A lone tyrosine, set among leucines on a helix and close to a short strand, marks the site we are considering. It belongs to a HicB-like antitoxin domain-containing protein from Atribacterota, and our candidate partner is an 81-residue minibinder. Every structure and outcome here is computed, so prediction rather than an assay settles each answer.

Target sequence: MKKNGKKQYIVVTHVIKKENDQYVATCPEFNVSSFGETVEEANDNLKEAILLYLEGIEELKIRDQIFKEKSIATYTSKPKSIINDYKFEKKLGNQPFIKKEPLRVALWK

Starting binder: MSKKEKEQIVNSFLIALGKLFKERRKIREEIKDPEEIEKEIKKIRYEAESAFNAFLKDYGDEMSDDELEKARDAFEKVVND

The predicted pose of the binder on its target:
């Protein structure tokens, strides 16, 4: 059963590193990964994978359990303090890119 | 196998089941013929069973009881709803 009219946001982390001839993007909060030939492609594919994961756990009605287990905070409006929160982290291998992105999710009860 | 790797495997399985659950909902919403609905639901159930059996065969011995319960509960939601 779908609930209309209410929106929620979460903040997830994208860690992107070059591995071999590709870029691998990982969301450590959910342990979801994807890849691409460019940083932008890997990041876009990861966003899609995260949304599919979120849709899956919502359809299976385990989203609240997962958010609680992983201490995922939810916000009723787009978090404003996350702009420019990404940093270049060299100690994560060959010049990884780390950024935090808000994702819009459906409110489900 | 590491805890991280096990979680990624379970999450991939949950994604696959979520897609099947969504497909089943679409079948019930869009198809009017009860016989066609039953035929399509049987395909979804078969796909879910195949995915769960492959998960157990490939990874079952490596998973904790909690991880197996989570996977089984998800599988049952697809086939028994």
């Amino acid at each position: 059963m779908k609930k209309n009219g209410k929106k929620q946001y979460i903040v997830v982390t994208h860690v992107i590193k070059k591995e071999n001839d590709q870029y691998v993007a990982t969301c450590p909060e959910f342990n979801v990964s994807s890849f691409g030939e460019t940083v932008e492609e890997a990041n876009d594919n990861l966003k899609e994978a995260i949304l599919l994961y979120l849709e899956g756990i919502e359809e299976l009605k385990i989203r609240d359990q997962i958010f609680k287990e992983k201490s995922i905070a939810t916000y009723t409006s787009k978090p404003k303090s996350i702009i420019n929160d990404y940093k270049f982290e060299k100690k994560l291998g060959n010049q990884p890119f780390i950024k935090k992105e808000p994702l819009r999710v459906a409110l489900w009860k | 196998m590491s805890k991280k790797e096990k979680e990624q495997i379970v999450n991939s399985f949950l994604i696959a089941l979520g897609k099947l659950f969504k497909e089943r909902r679409k079948i019930r919403e869009e198809i009017k013929d009860p016989e066609e609905i039953e035929k399509e639901i049987k395909k979804i159930r078969y796909e879910a069973e195949s995915a769960f059996n492959a998960f157990l065969k490939d990874y079952g011995d490596e998973m904790s009881d909690d991880e197996l319960e989570k996977a089984r509960d998800a599988f049952e939601k697809v086939v028994n709803d």

Each trial makes substitutions in the binder and is compared with the baseline, the best design so far. The starting design, our first baseline, has no reliably predicted position on the target.

## Trial 1: Position 22

How would you classify the effect of K22→Y on predicted affinity: enhancing, neutral or detrimental?

Result: Detrimental. An aromatic ring replaces a flexible, positive side chain on the binder's first helix. Neither version docks convincingly, so contacts cannot explain the decline.

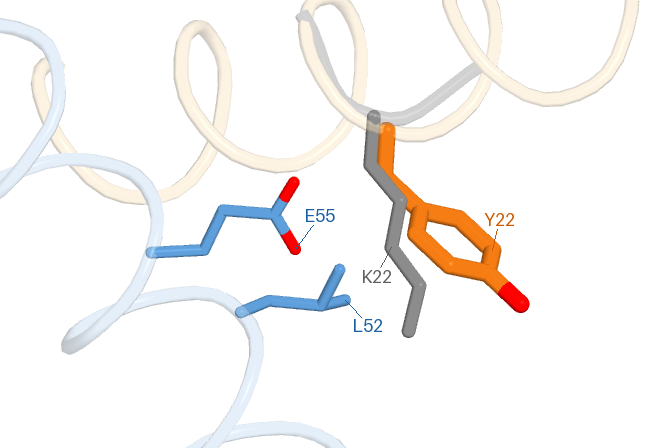
K22→Y near target L52 and E55, with the old binder laid onto the new pose, the old side chain gray, the new one orange and target residues blue. Only one of the repeated predictions is pictured each time, with dashes for its possible hydrogen bonds; the text goes by what most predictions agree on, which may be fewer bonds.

## Trial 2: Position 22 again

Does K22→F improve the modelled fit to the target?

Result: No, predicted binding worsens. Phenylalanine offers the ring without tyrosine's hydroxyl, and the binder still finds no definite placement. We keep the lysine.

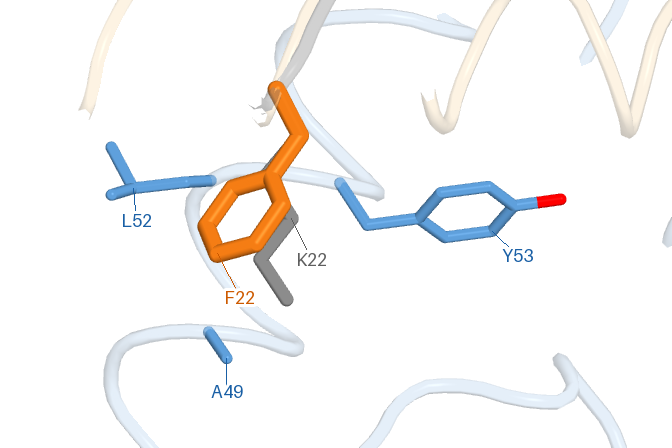
K22→F near target A49, L52 and Y53, with the old binder laid onto the new pose.

## Trial 3: Position 4

Assume we introduce K4→R. Is binding predicted to drop?

Result: No, it is predicted to stay about level. Arginine preserves a long, positive side chain near the start of the first helix, and the pose remains uncertain.

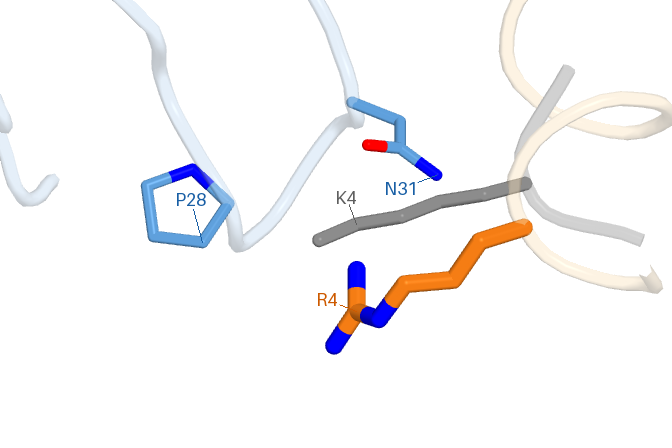
K4→R with target P28 and N31.

## Trial 4: Position 4 again

Is K4→N deleterious to predicted binding?

Result: No, it is advantageous. The binder now takes a definite pose, in which its N4 hydrogen-bonds to target N31, including through the backbone. A short, neutral amide can both donate and accept hydrogen bonds, which plausibly suits the target's asparagine better than lysine or arginine does. K4→N joins the baseline.

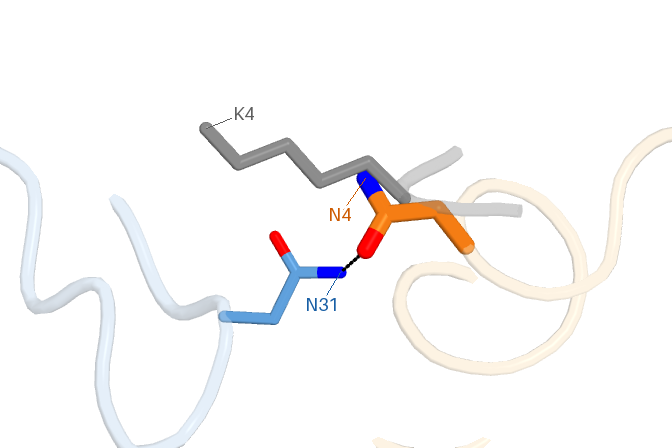
K4→N with target N31.

## Trial 5: Positions 7 and 8

Is E7→L + Q8→T enhancing, neutral or detrimental for computed affinity?

Result: Strongly detrimental. In the baseline, binder E7 rests against target N31 and forms a salt bridge with target K70, while binder Q8 touches and hydrogen-bonds to N31. The variant has no dependable pose. Leucine cannot pair with a charge, and threonine may be too short, but we cannot divide the blame.

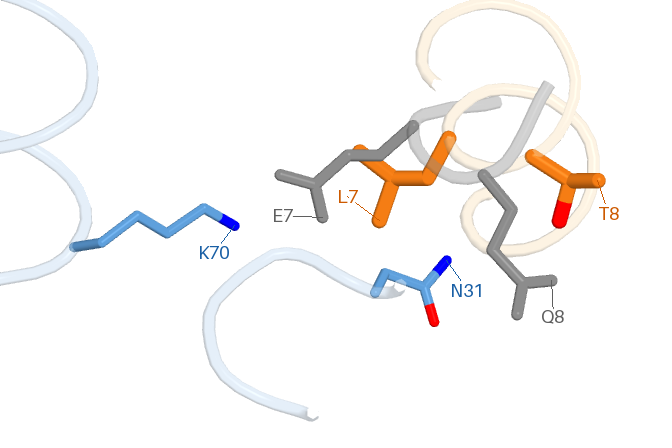
E7→L + Q8→T with target N31 and K70.

## Trial 6: Positions 7 and 25

Does E7→D + R25→T improve complementarity in the model?

Result: No, predicted binding worsens greatly. Two salt bridges lie far apart along the baseline's first helix, from binder E7 to target K70 and from binder R25 to target E55. Aspartate shortens the first side chain, threonine removes the second's charge, and the docking becomes unreliable. Either substitution could be responsible, or both.

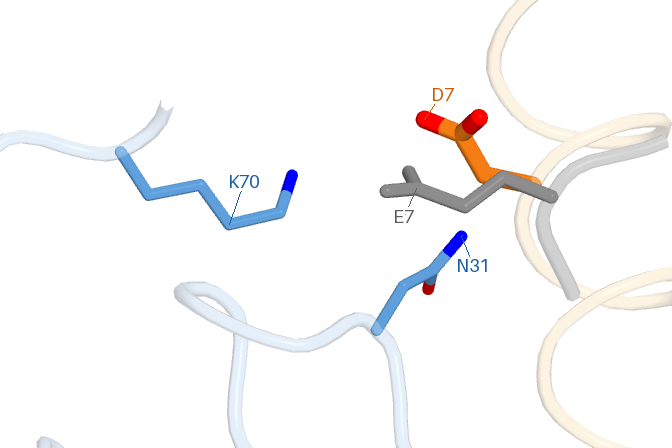
E7→D with target N31 and K70.

## Trial 7: Positions 15 and 21

Suppose we make I15→K + F21→Y. Should we expect binding to drop?

Result: Yes, it is predicted to drop steeply. On the first helix, binder I15 nestles against target V32, L52 and Y53, while binder F21 lies over target G56 and E59. The variant loses its clear placement. A charge in that hydrophobic patch is a likely cost, though the added hydroxyl at position 21 may also matter.

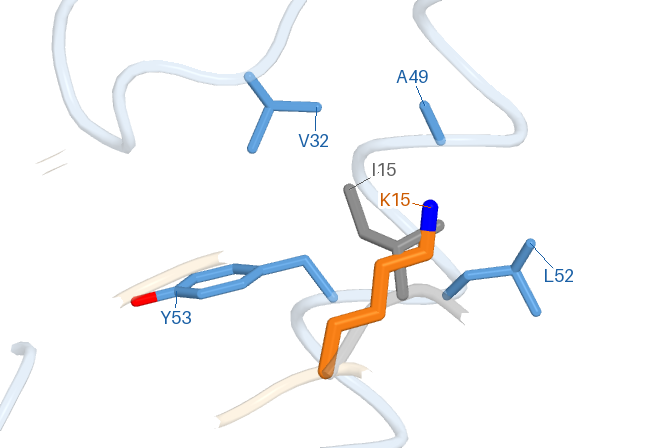
I15→K with target V32, A49, L52 and Y53.

## Trial 8: Positions 11 and 21

Is N11→G + F21→Y harmful to modelled binding?

Result: Yes, very harmful. Binder N11, also on the first helix, hydrogen-bonds to the backbone of target F30 and leans on target Y53. Glycine removes that side chain and can loosen a helix, and no trustworthy pose remains. Because F21→Y again comes with a partner, its own effect is unknown.

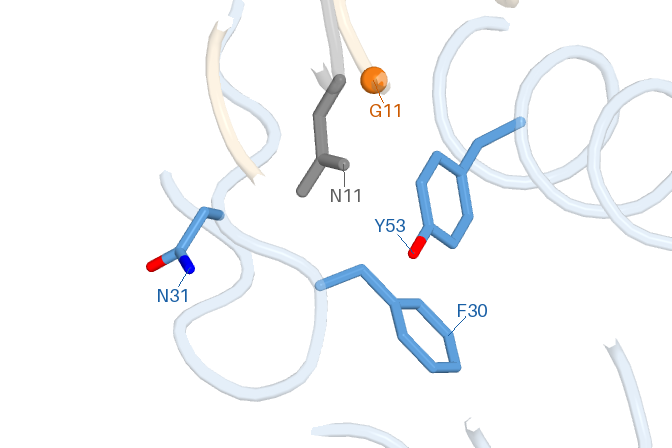
N11→G with target F30, N31 and Y53.

## Trial 9: Position 11

Where does N11→M fall for predicted affinity: enhancing, neutral or detrimental?

Result: Detrimental, by a wide margin. Methionine offers hydrophobic bulk but cannot reproduce the amide's hydrogen bond to the backbone of target F30, and the binder no longer settles in place. This suggests that position 11 needs its polar group.

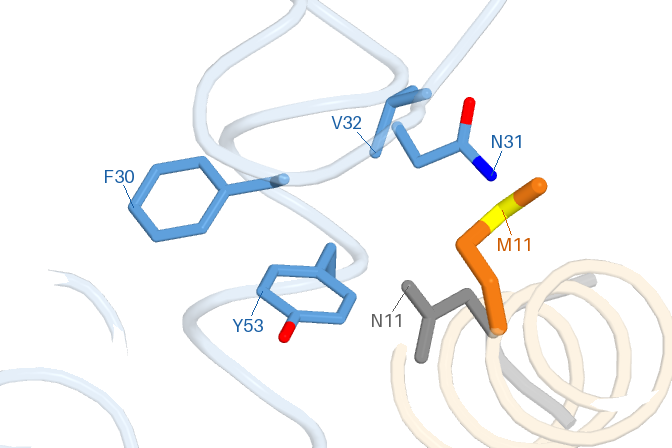
N11→M with target F30, N31, V32 and Y53.

## Trial 10: Position 15

Does I15→M give a better modelled match to the target?

Result: No, predicted binding becomes much worse. Isoleucine's contacts with target V32, L52 and Y53 give way to an uncertain pose. Methionine is also nonpolar, but longer and unbranched, so hydrophobicity alone appears insufficient.

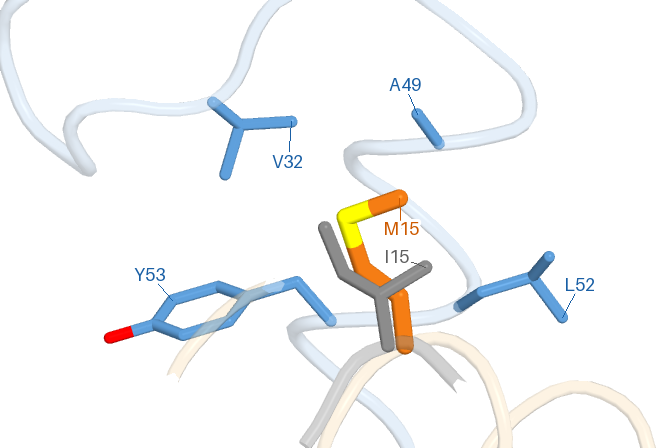
I15→M with target V32, A49, L52 and Y53.

## Trial 11: Position 15 again

Assume I15→V is introduced. Is binding predicted to fall?

Result: No, it is predicted to rise sharply. Valine keeps the contacts with target V32, L52 and Y53 and adds A49. Elsewhere, binder L14 and D73 come against target L60, while binder Q8 loses its hydrogen bond to target N31. Trimming one carbon while keeping the branch may let the helices sit closer together. I15→V is carried forward.

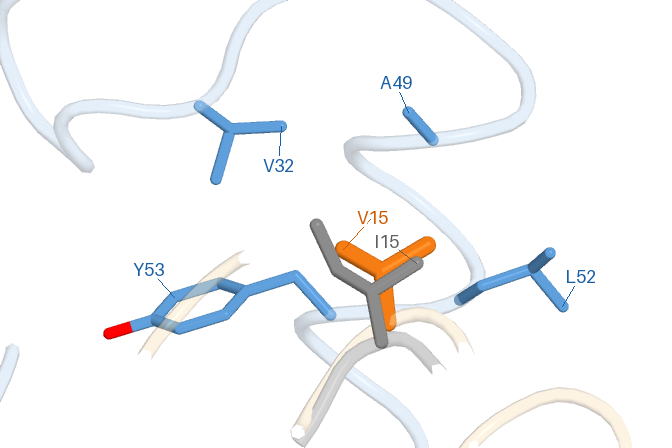
I15→V with target V32, A49, L52 and Y53.

## Trial 12: Positions 8 and 67

Is Q8→H + E67→N deleterious to computed binding?

Result: No, it is beneficial. In this baseline, binder Q8 touches target N31 and hydrogen-bonds to target S33. Histidine does both and also reaches target V32, perhaps thanks to its flat ring. Position 67, on the binder's third helix, makes no consistent target contact before or after. The contacts point toward histidine, but neither substitution is tested alone, and both enter the baseline.

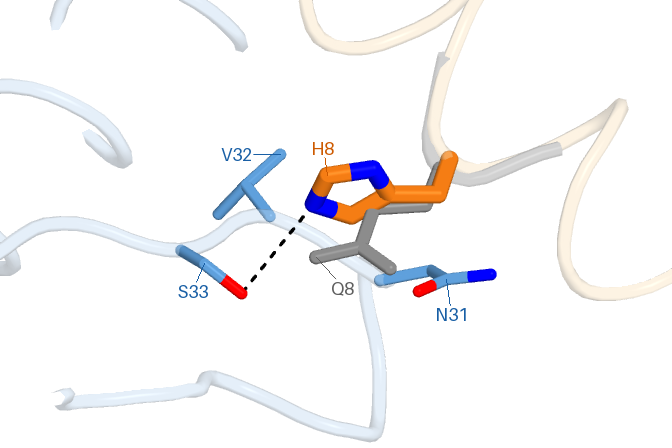
Q8→H with target N31, V32 and S33.

## Trial 13: Position 77

Would you call K77→Y enhancing, neutral or detrimental for predicted affinity?

Result: Severely detrimental. From the third helix, binder K77 lies against target E59 and L60. Tyrosine stays on E59 and gains a hydrogen bond to it, but leaves L60. Binder L14 also loses L60, and binder H8 loses target V32. The rigid ring may be shifting the whole binder, at a cost the new bond cannot repay.

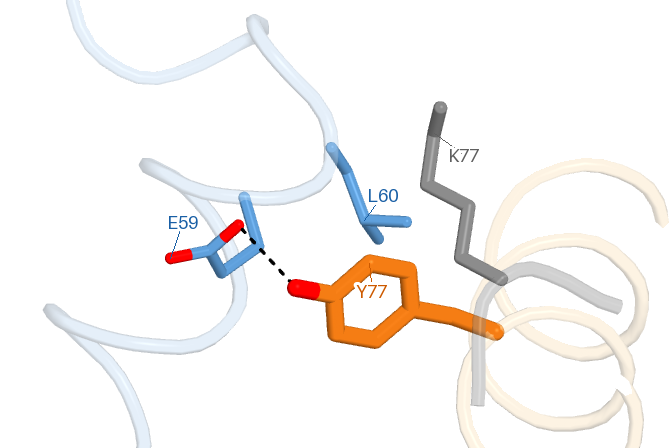
K77→Y with target E59 and L60.

## Trial 14: Back to position 15

Does V15→L improve complementarity at the modelled interface?

Result: No, predicted binding is far worse. Valine here sits against target A49, L52 and Y53, whereas leucine leaves the binder without a convincing pose. Leucine is the same size as isoleucine, which does dock, so shape seems to count alongside size. Taken together, the variants suggest a tight space suited to a small side chain branched next to the backbone.

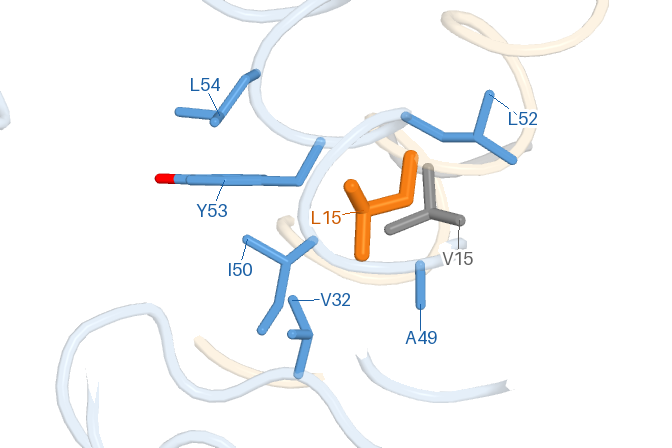
V15→L, laid onto the earlier design's pose, with target V32, A49, I50, L52, Y53 and L54.

## Trial 15: Position 14

Suppose we introduce L14→I. Is binding expected to weaken?

Result: No, it is predicted to hold roughly steady. Isoleucine retains leucine's contacts with target Y53 and L60 and adds G56, with no clear benefit. This position seems more tolerant of branching pattern than its neighbor. The baseline keeps L14.

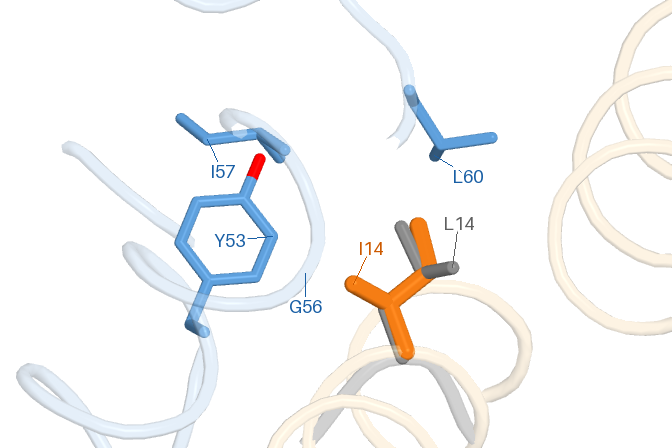
L14→I with target Y53, G56, I57 and L60.

## Trial 16: Back to position 77

Is K77→R deleterious to predicted binding?

Result: No, it is about neutral. Arginine stays against target L60 and trades packing on target E59 for a hydrogen bond to its backbone. It also lies near the positive target K61, while binder D81 approaches the negative E59. These repulsions may offset the new bond, and K77 stays.

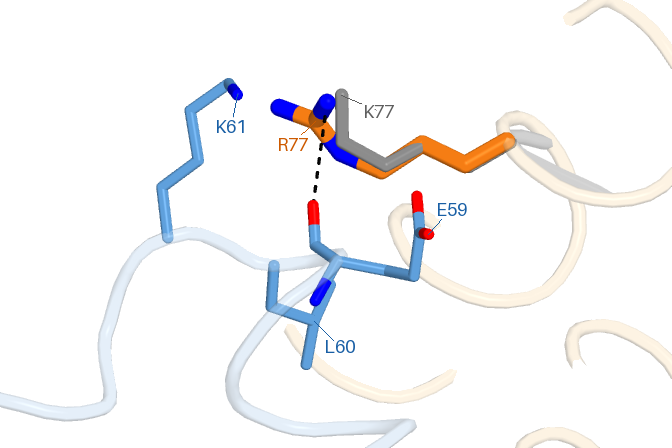
K77→R with target E59, L60 and K61.

## Trial 17: Positions 79 and 81

How should we classify V79→E + D81→N for computed affinity: enhancing, neutral or detrimental?

Result: Essentially neutral. Neither position 79 on the third helix nor position 81 at the tail holds a lasting target contact in either version. Salt bridges appear elsewhere, from binder K22 to target E48 and from binder R24 to target E59, and the contacts do not explain why these bring no gain. The baseline stands.

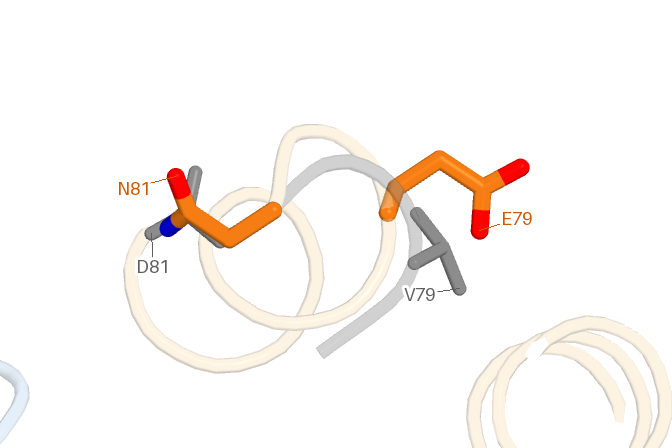
V79→E + D81→N, with no target residue near enough to be drawn.

## What the target asks of a binder

The best design is the one from trial 12, carrying K4→N + Q8→H + I15→V + E67→N. It has a confidently modelled interface and is predicted to bind far better than the start.

Final binder: MSKNEKEHIVNSFLVALGKLFKERRKIREEIKDPEEIEKEIKKIRYEAESAFNAFLKDYGDEMSDDNLEKARDAFEKVVND

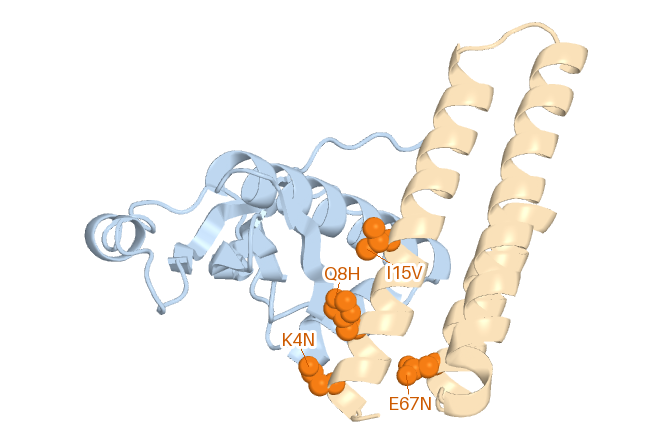
The whole final complex, with the target pale blue, the binder pale orange and side chains that differ from the start as orange spheres.

The predictions favor a first helix whose chemistry changes along its length. Its early turns are polar: N4 and E7 hydrogen-bond to target N31, E7 pairs with target K70, H8 bonds to target S33, and N11 meets the backbone of target F30. Its middle is hydrophobic, with leucine or isoleucine at position 14 against target Y53 and L60, and a compact valine at 15 against target A49, L52 and Y53. Farther along, binder K19 touches target L52, F21 covers target G56 and E59, and R25 pairs with target E55.

The third helix supports this, with binder K70 on target I62, A74 on target L60, and a flexible lysine or arginine at 77 beside target E59 and L60.

The predictions argue against leucine or methionine at 15, methionine at 11 and tyrosine at 77, as well as aromatics at 22 in the starting design. Less directly, the paired substitutions warn against placing a charge at 15 or disturbing the salt bridges at 7 and 25.